# Nanobody substitutions at the interface with a Burkholderiales ATPase

The target is an ATPase with chaperone activity from Burkholderiales.

Target sequence, possibly a single domain of the protein: MADSQIDVPPSFVALYLPPGRLKPTLPREALIARHEFCEDLANLLVETARETIFRLGIAEIDVLERCERGLHLGDPPPVSREEGRWVVRRLAELMGWEDPGPLPVGGRTDEAAAGDLPRTPG

Starting nanobody, numbered sequentially like the target: QVQLQESGGGLVQPGSSLRLSCAASGFNFDRQFMHWVRQAPGKGPEWVSSILAALGLINYATSVKGRFSISRDNPSKTLYLQMNSLRPEDSAVYYCARGIPGDIEDLLDDPGYRGQGTQVTVSS

In silico complex, binder last:
């Protein structure tokens, strides 16, 4: 429901606010759409994350790392590196798990918010 | 109770097409990440393609992009892989898998998360 999330959380807005800029790099409608996409993705991962813990008996952080790597399979991935980290931090919050923290320094780039959504078949 | 069953493999010549099917049951197919993973003899598993049903997101490995097409039919709980312009290096056992694909070896190690596989052999 787009209207239920009219206000984009500051944590998500920050992904599109380069240092020294006052406005996000996306128009408001696009920012809302990206946030809803990432929120939906985090919610869809809840069941899978719970199953993975149960079946593999691995640590919660290891589940989050697997989810994050999975979001970046393929070319182009459906989310940017920053969005992918936001998704798994949101997943941790939804699960009541420890926050994995922000992206590591040096692996983060200003790679583009450009056209990340894959085309839907049919 | 979870079951995944692949079919449609075979022996074909280079340049041929095949369509693989995966019949799913025992889980919420509509809300799962579904994947194709392949493994050639003596090699590690290779991720091929994924589809996230609820968002309609589709991704492909670089090696198959433009030649392979993943799709799904939610009413029949069936995942498909259309393989065109097949090459000898596409020869492998193809597995249908569900779940988080963060480490593709884990998808193949848990039979509850993958099918038995279907053999595709492209002979030159």
């Amino acid at each position: 429901m787009a209207d239920s999330q009219i206000d984009v959380p500051p944590s998500f807005v920050a992904l599109y606010l380069p240092p020294g800029r006052l406005k996000p790099t996306l128009p408001r409608e696009a920012l809302i759409a990206r946030h809803e996409f990432c929120e939906d993705l985090a919610n869809l991962l809840v069941e899978t994350a719970r199953e993975t813990i149960f079946r593999l008996g691995i640590a919660e952080i290891d589940v989050l790392e697997r989810c994050e790597r999975g979001l970046h399979l393929g070319d182009p991935p459906p989310v940017s590196r920053e969005e992918g980290r936001w998704v798994v931090r949101r997943l941790a919050e939804l699960m009541g798990w420890e926050d994995p923290g922000p992206l590591p320094v040096g692996g983060r780039t200003d790679e583009a918010a450009a056209g990340d959504l894959p085309r839907t078949p049919g | 109770q979870v079951q995944l069953q692949e079919s449609g493999g075979g022996l074909v010549q280079p340049g041929s097409s095949l369509r693989l099917s995966c019949a799913a049951s025992g889980f919420n197919f509509d809300r799962q990440f579904m994947h194709w993973v392949r493994q050639a003899p003596g090699k590690g598993p290779e991720w091929v393609s994924s589809i996230l049903a609820a968002l309609g997101l589709i991704n492909y490995a670089t090696s198959v992009k433009g030649r392979f097409s993943i799709s799904r039919d939610n009413p029949s709980k069936t995942l498909y892989l259309q393989m065109n312009s097949l090459r000898p290096e596409d020869s492998a056992v193809y597995y249908c898998a569900r779940g988080i694909p963060g480490d593709i070896e884990d998808l193949l190690d848990d039979p509850g998360y993958r099918g038995q596989g279907t053999q595709v052999t492209v002979s030159s």

All structures and binding effects described here are computed predictions, and none is a laboratory measurement.

## CDR2 and the first part of CDR3

Step 1 makes L55W/I58L in the binder's CDR2, and the variant is predicted to bind worse than the starting design. Binder L55 lies against a hydrophobic patch of target F37, L41 and L44, while binder I58 has no consistent partner. The variant cannot be placed reliably on the target. Tryptophan may be too bulky for the patch, but the two substitutions are not separated. The starting design remains the incumbent, the design on which the next step builds.

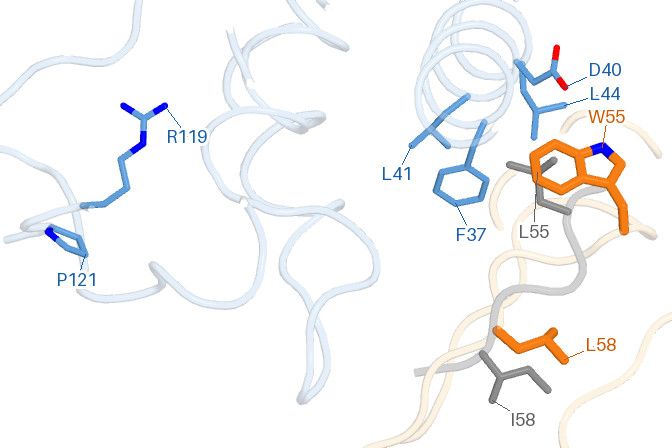
L55W/I58L near target F37, D40, L41 and L44, with old side chains in gray, new ones in orange and target residues in blue. Here and below, any dashes link polar atoms that lie close in one sampled model; some don't hold up in repeat predictions, and the text doesn't count them.

Step 2, L57T/G102Y, is a predicted loss. In the incumbent, binder L57 rests on target F37 and P78, and G102 in CDR3 only grazes target R66, R69 and G70. Threonine offers less nonpolar surface, and tyrosine needs room that glycine does not. Either could matter, but the variant's position is too uncertain to tell.

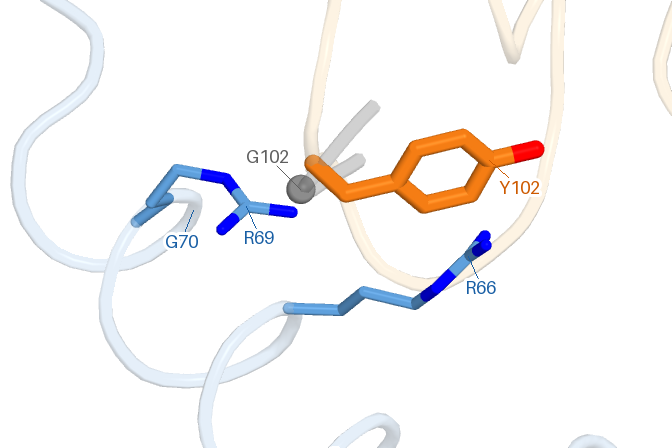
G102Y beside target R66, R69 and G70.

With G56L/I100Y in step 3, predicted binding is weaker. Binder G56 makes no regular contact, whereas binder I100 sits against target T48, R66 and C67. No dependable arrangement emerges for the variant. A tyrosine ring may fit poorly where the isoleucine sits, or CDR2 may need the flexibility of its glycine.

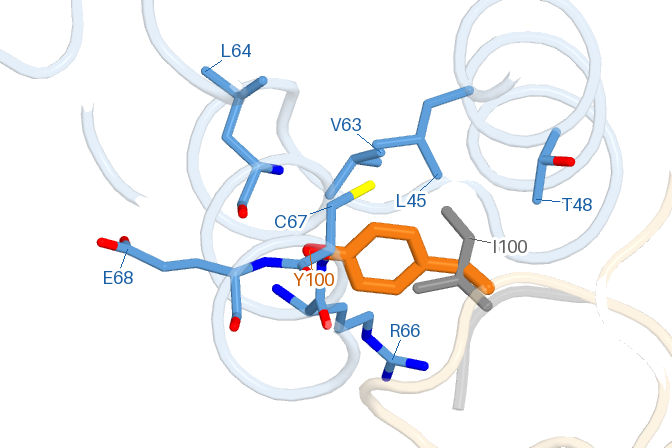
I100Y among target L45, T48, R66 and C67, with the variant laid onto the earlier design's pose.

Step 4 combines G56L/G102R, and the modelled interface deteriorates. Both binder glycines have little or no contact to lose, and the new side chains cannot be located with confidence. An arginine at 102 could be repelled by target R66 and R69, although G56L, shared with the previous step, is also a possible cause.

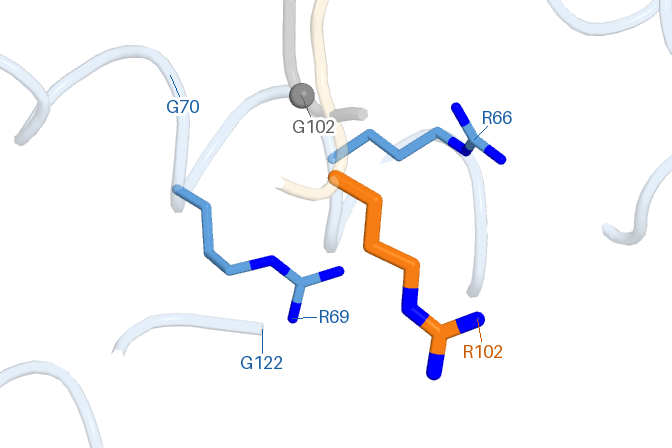
G102R with target R66, R69 and G70.

## Around target R66 and L44

Step 5 introduces D106E alone, and predicted binding is about the same. The longer acidic side chain keeps the salt bridge to target R66, so this pairing appears to tolerate either length. Elsewhere, target L73 gains a packing contact with binder N59 and loses one with binder P101. The substitution is not kept at this step.

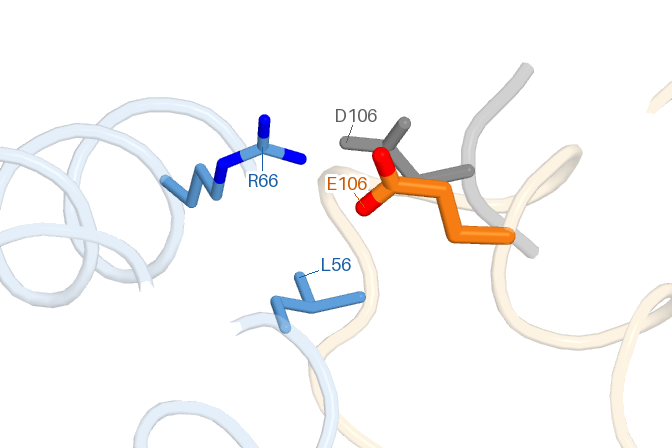
D106E next to target L56 and R66.

The step 6 variant, I58M/G102H, is predicted to bind more weakly. Binder I58 has no steady contact and G102 only skims the target around R66, while the variant finds no well-defined placement. Tyrosine, arginine and histidine at 102 have now all accompanied losses. This suggests a preference for glycine, though each comes with a second substitution.

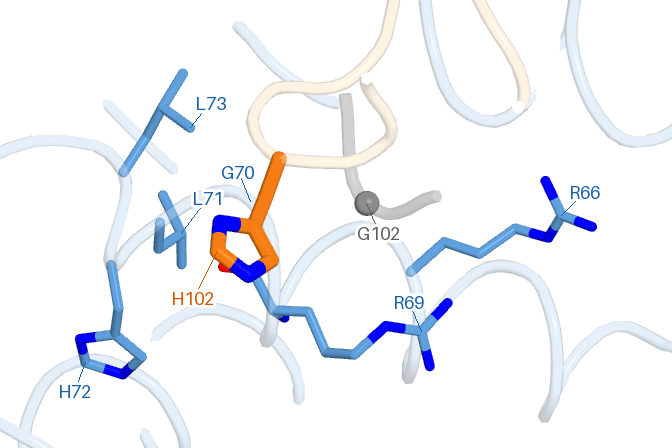
G102H near target R66, R69, G70 and L73.

In step 7, A54I/G112Q gives a predicted gain. Binder position 54 touches target L44 both as alanine and as isoleucine, and binder position 112 has no consistent contact as glycine or glutamine. Isoleucine may cover the target leucine more fully, but the unchanged contacts do not explain the gain or show which substitution supplies it. Both are carried forward in the new incumbent.

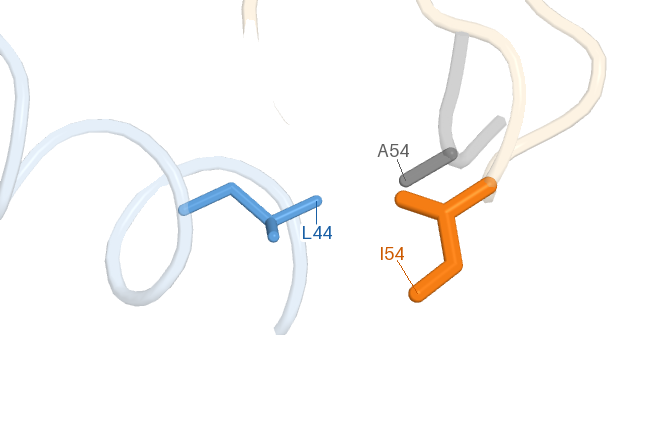
A54I against target L44.

Step 8 applies L52Q/L55P/R98H, and the design is predicted to bind far worse. In the incumbent, binder L52 brushes target L41 and L44, binder L55 nestles among target F37, D40, L41 and L44, and binder R98 forms a salt bridge with target E51. The variant has no trustworthy placement. Proline constrains the backbone and histidine is shorter than arginine and mostly uncharged, so hydrophobic packing and an ion pair may be lost together.

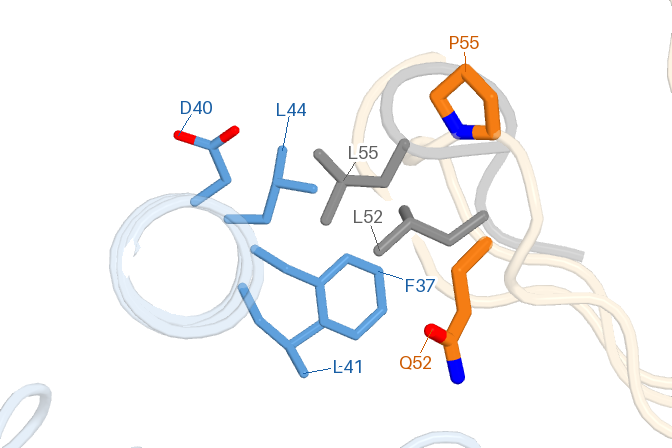
L55P and L52Q with target F37, D40, L41 and L44.

## CDR3 beside target R55 and R66

D103S/I104V/Y113W, in step 9, leaves predicted binding essentially unchanged. Binder D103 forms salt bridges with target R55 and R66, whereas serine has no steady partner. Binder position 104 stays at the fringe of target L73. Tryptophan at 113 lies against target E51 and R55 but lacks the tyrosine's hydrogen bonds to them. Binder D106 and Q112 gain packing with target R66 and R55 respectively, while binder R98 comes close to the like-charged target R55. These changes may cancel, or the D103 salt bridges may be worth little. The incumbent stays.

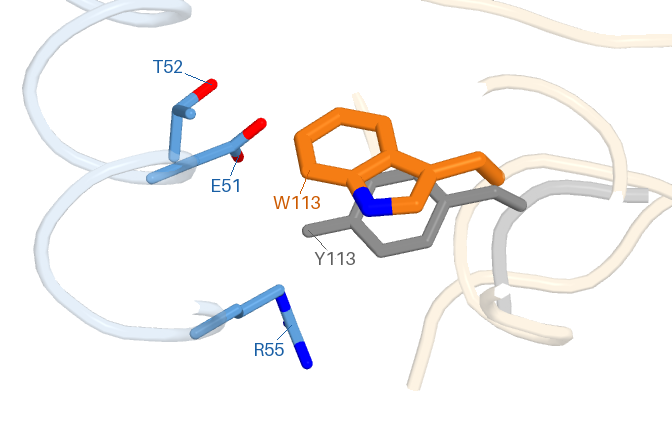
Y113W alongside target E51, T52 and R55.

Step 10 makes the single substitution D103L, and the modelled interface improves greatly. Leucine gives up the salt bridges to target R55 and R66, stays against R66 and reaches target V63. Around it, the backbone of binder G102 gains a hydrogen bond to target R66, binder I100 meets target A49, and binder F33 meets target L71, while binder N59 loses its contact with target G74.

A likely reading is that this site suits a nonpolar group despite the nearby charges. Arginine has a hydrocarbon stem that leucine can lie along, and an aspartate pays a price for shedding water at an interface. Serine in step 9 also removes the charge, without an overall gain, which points to the added hydrophobic surface. D103L joins the incumbent.

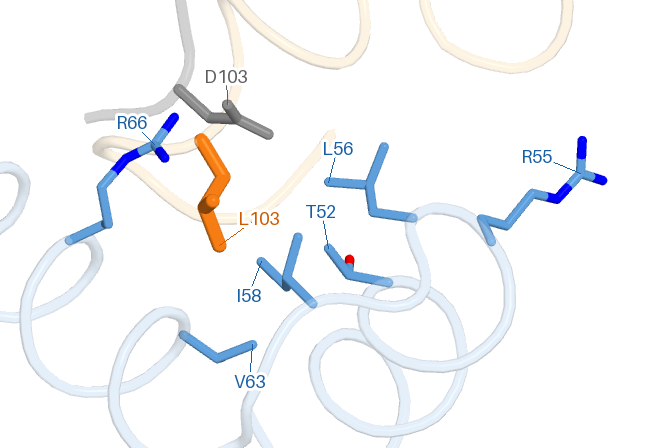
D103L among target R55, I58, V63 and R66.

## The target's F37, L41 and L44 patch

Step 11, F33Y/L55Q/G102S, produces a large predicted loss. In the incumbent, F33 of CDR1 contacts target L41, L45 and L71, binder L55 covers the patch around target F37, and the binder G102 backbone bonds to target R66. The variant's contacts cannot be read reliably. Bringing a hydroxyl and an amide onto leucine-rich surfaces is plausibly costly, and serine may also alter the CDR3 backbone.

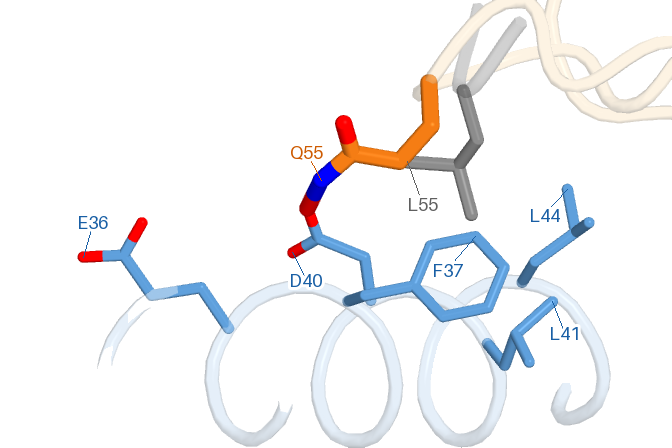
L55Q facing target F37, D40, L41 and L44.

After L55A/I100K/D110P in step 12, predicted binding is much weaker. All three original residues have partners on the target: L55 the F37 patch, I100 the surface of T48, A49 and C67, and D110 a salt bridge to R55. Alanine shrinks the first, lysine brings charge to the second, and proline removes the acid from the third. With no settled arrangement for the variant, their shares of the loss are unknown.

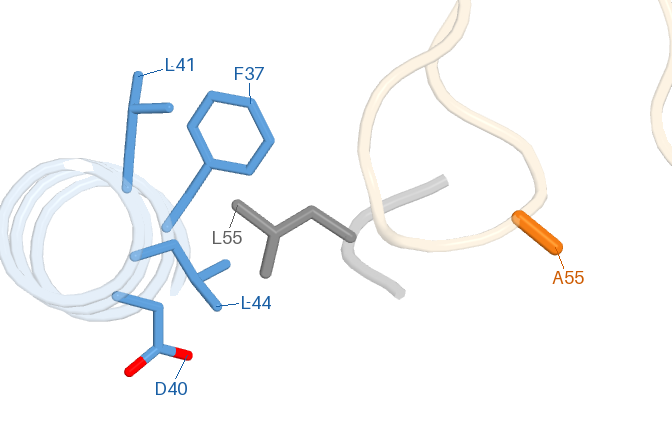
L55A with target F37, D40, L41 and L44, the variant superimposed on the earlier design's pose.

Step 13 brings F29I/L57I/D106E, and the design is predicted to bind more tightly. Binder position 29 has no regular contact before or after, and binder I57 keeps the leucine's contacts with target F37 and P78. Binder E106 retains the salt bridge to target R66 while its packing moves from target L56 to target I58. Binder L103 also moves to target I58, leaving V63, and binder P101 gains target C67. Binder N59 trades a hydrogen bond to the target L73 backbone for contact with G74, and binder K65 loses packing against target D75.

Since D106E alone makes little difference in the earlier background, the gain may come from the other substitutions or from the combination with L103. All three pass into the incumbent.

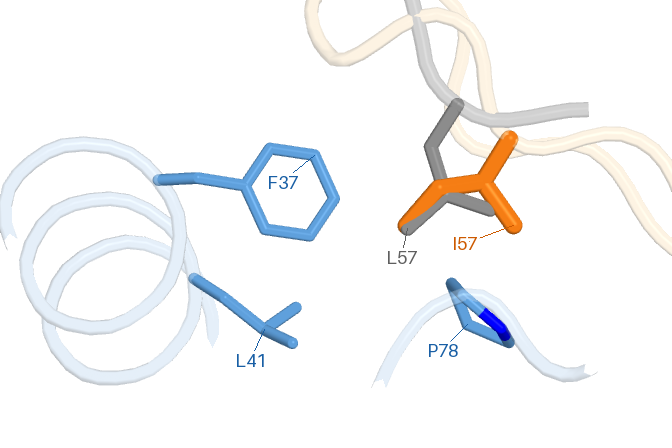
L57I beside target F37, L41 and P78.

## Around target L44 and R55

With R31K in step 14, predicted binding stays about level. Arginine and lysine at this CDR1 position both lean on target L44, probably through their hydrocarbon stems, and both carry a positive charge. The incumbent keeps R31.

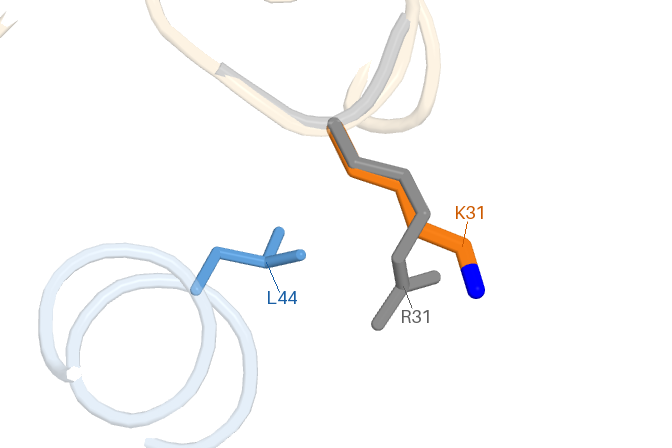
R31K next to target L44.

Step 15 makes L55R/Y113R, and the modelled interface deteriorates sharply. Beforehand, binder L55 occupies the target's F37 patch and binder Y113 lies against target R55 and L56. Afterwards, the nanobody has no reliable position. One arginine would put a charge on a largely hydrophobic surface, which nearby target D40 may not offset, and the other could be repelled by target R55.

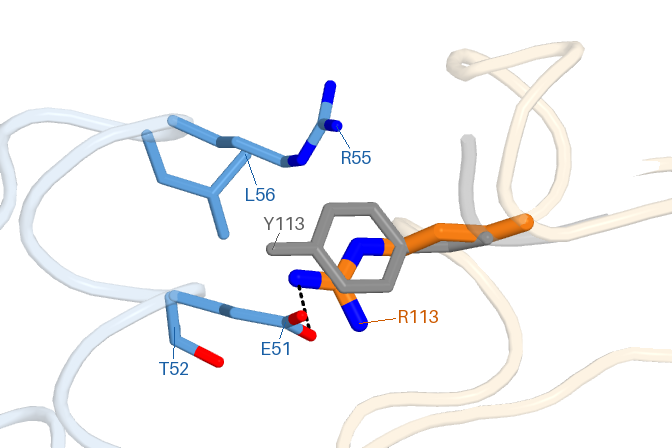
Y113R near target E51, T52, R55 and L56.

Y113S alone, in step 16, brings no appreciable predicted change. The ring's contacts with target R55 and L56 give way to a serine hydrogen bond to R55. Binder Q32 gains a hydrogen bond to target E47, binder L103 reaches target T52, and binder R98 approaches the positive charge of target R55. An aromatic ring therefore seems dispensable here, though the incumbent retains Y113.

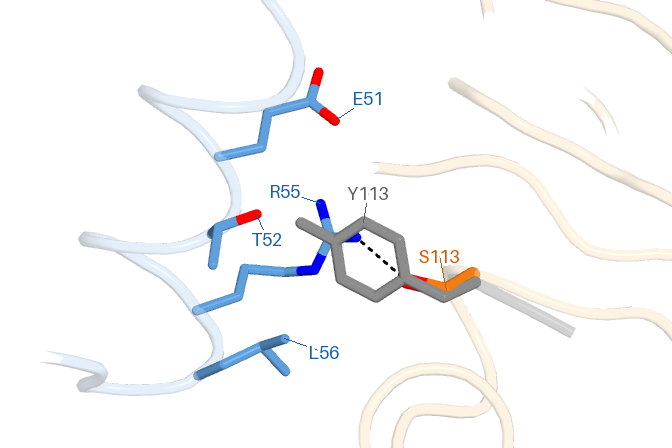
Y113S with target E51, T52, R55 and L56.

The step 17 variant, L55F/G102Y/Q112K, is predicted to bind worse. Binder F55 touches the same target residues as the leucine. Binder Y102 keeps the backbone hydrogen bond to target R66 and adds packing with target R66, R69, L117 and R119, while binder K112 loses the contact that Q112 now makes with target R55.

The nanobody also shifts. Binder F33 leaves target L41, L45 and L71 for G70, and binder L52 and I57 pick up target L44 and L73 respectively. The larger rings may lever F33 away from its leucines, at a cost the new contacts do not repay. None of the substitutions is kept.

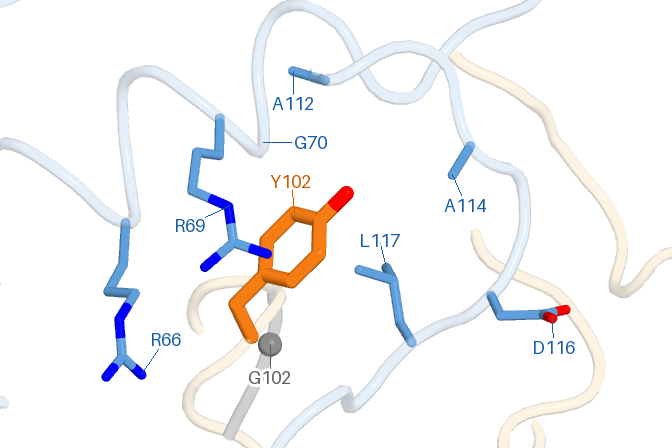
G102Y near target R66, R69, G70 and L117, with the old binder laid onto the new pose.

## The whole interface

The best design is the incumbent from step 13, carrying F29I/A54I/L57I/D103L/D106E/G112Q. It is predicted to bind far better than the starting nanobody, and its interface is modelled with confidence.

Final sequence: QVQLQESGGGLVQPGSSLRLSCAASGFNIDRQFMHWVRQAPGKGPEWVSSILAILGIINYATSVKGRFSISRDNPSKTLYLQMNSLRPEDSAVYYCARGIPGLIEELLDDPQYRGQGTQVTVSS

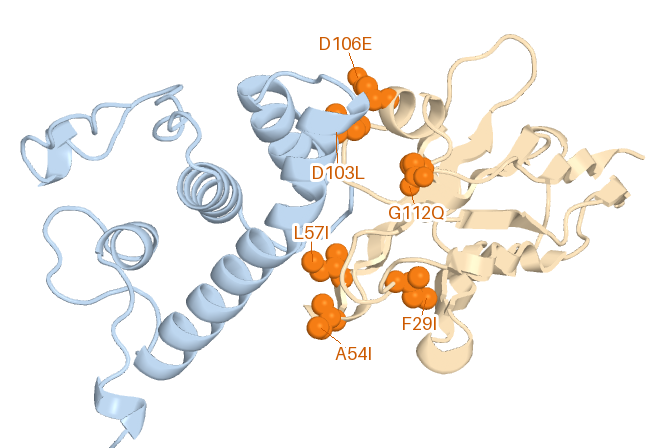
The final complex, with the target in pale blue, the binder in pale orange and side chains that differ from the start as orange spheres.

The predictions favor hydrophobic side chains of moderate size against this target's helices. Binder I54, L55 and I57 cover the surface of target F37, L41, L44 and P78, and binder F33 sits against target L41, L45 and L71. In CDR3, I100 and P101 cover target T48, A49, C67 and G70. The clearest single preference is for leucine over aspartate at binder position 103, even at the expense of salt bridges.

Around these contacts, the favored design pairs binder R98 with target E51, binder D110 with target R55, and an acid at binder 106 with target R66. Binder position 31 accepts arginine or lysine, and position 113 accepts tyrosine, tryptophan or serine with little predicted difference.

The predictions disfavor variants that replace binder L55: aromatic residues there accompany losses, and alanine, proline, glutamine and arginine accompany large ones. They also disfavor variants that give binder position 102 a side chain, put tyrosine or lysine at 100, or alter or displace F33. These warnings all rest on combined substitutions, so the case against any one is an inference. Together they favor keeping F33, L55, I100 and G102, and keeping charge and extra bulk off the target's hydrophobic patch.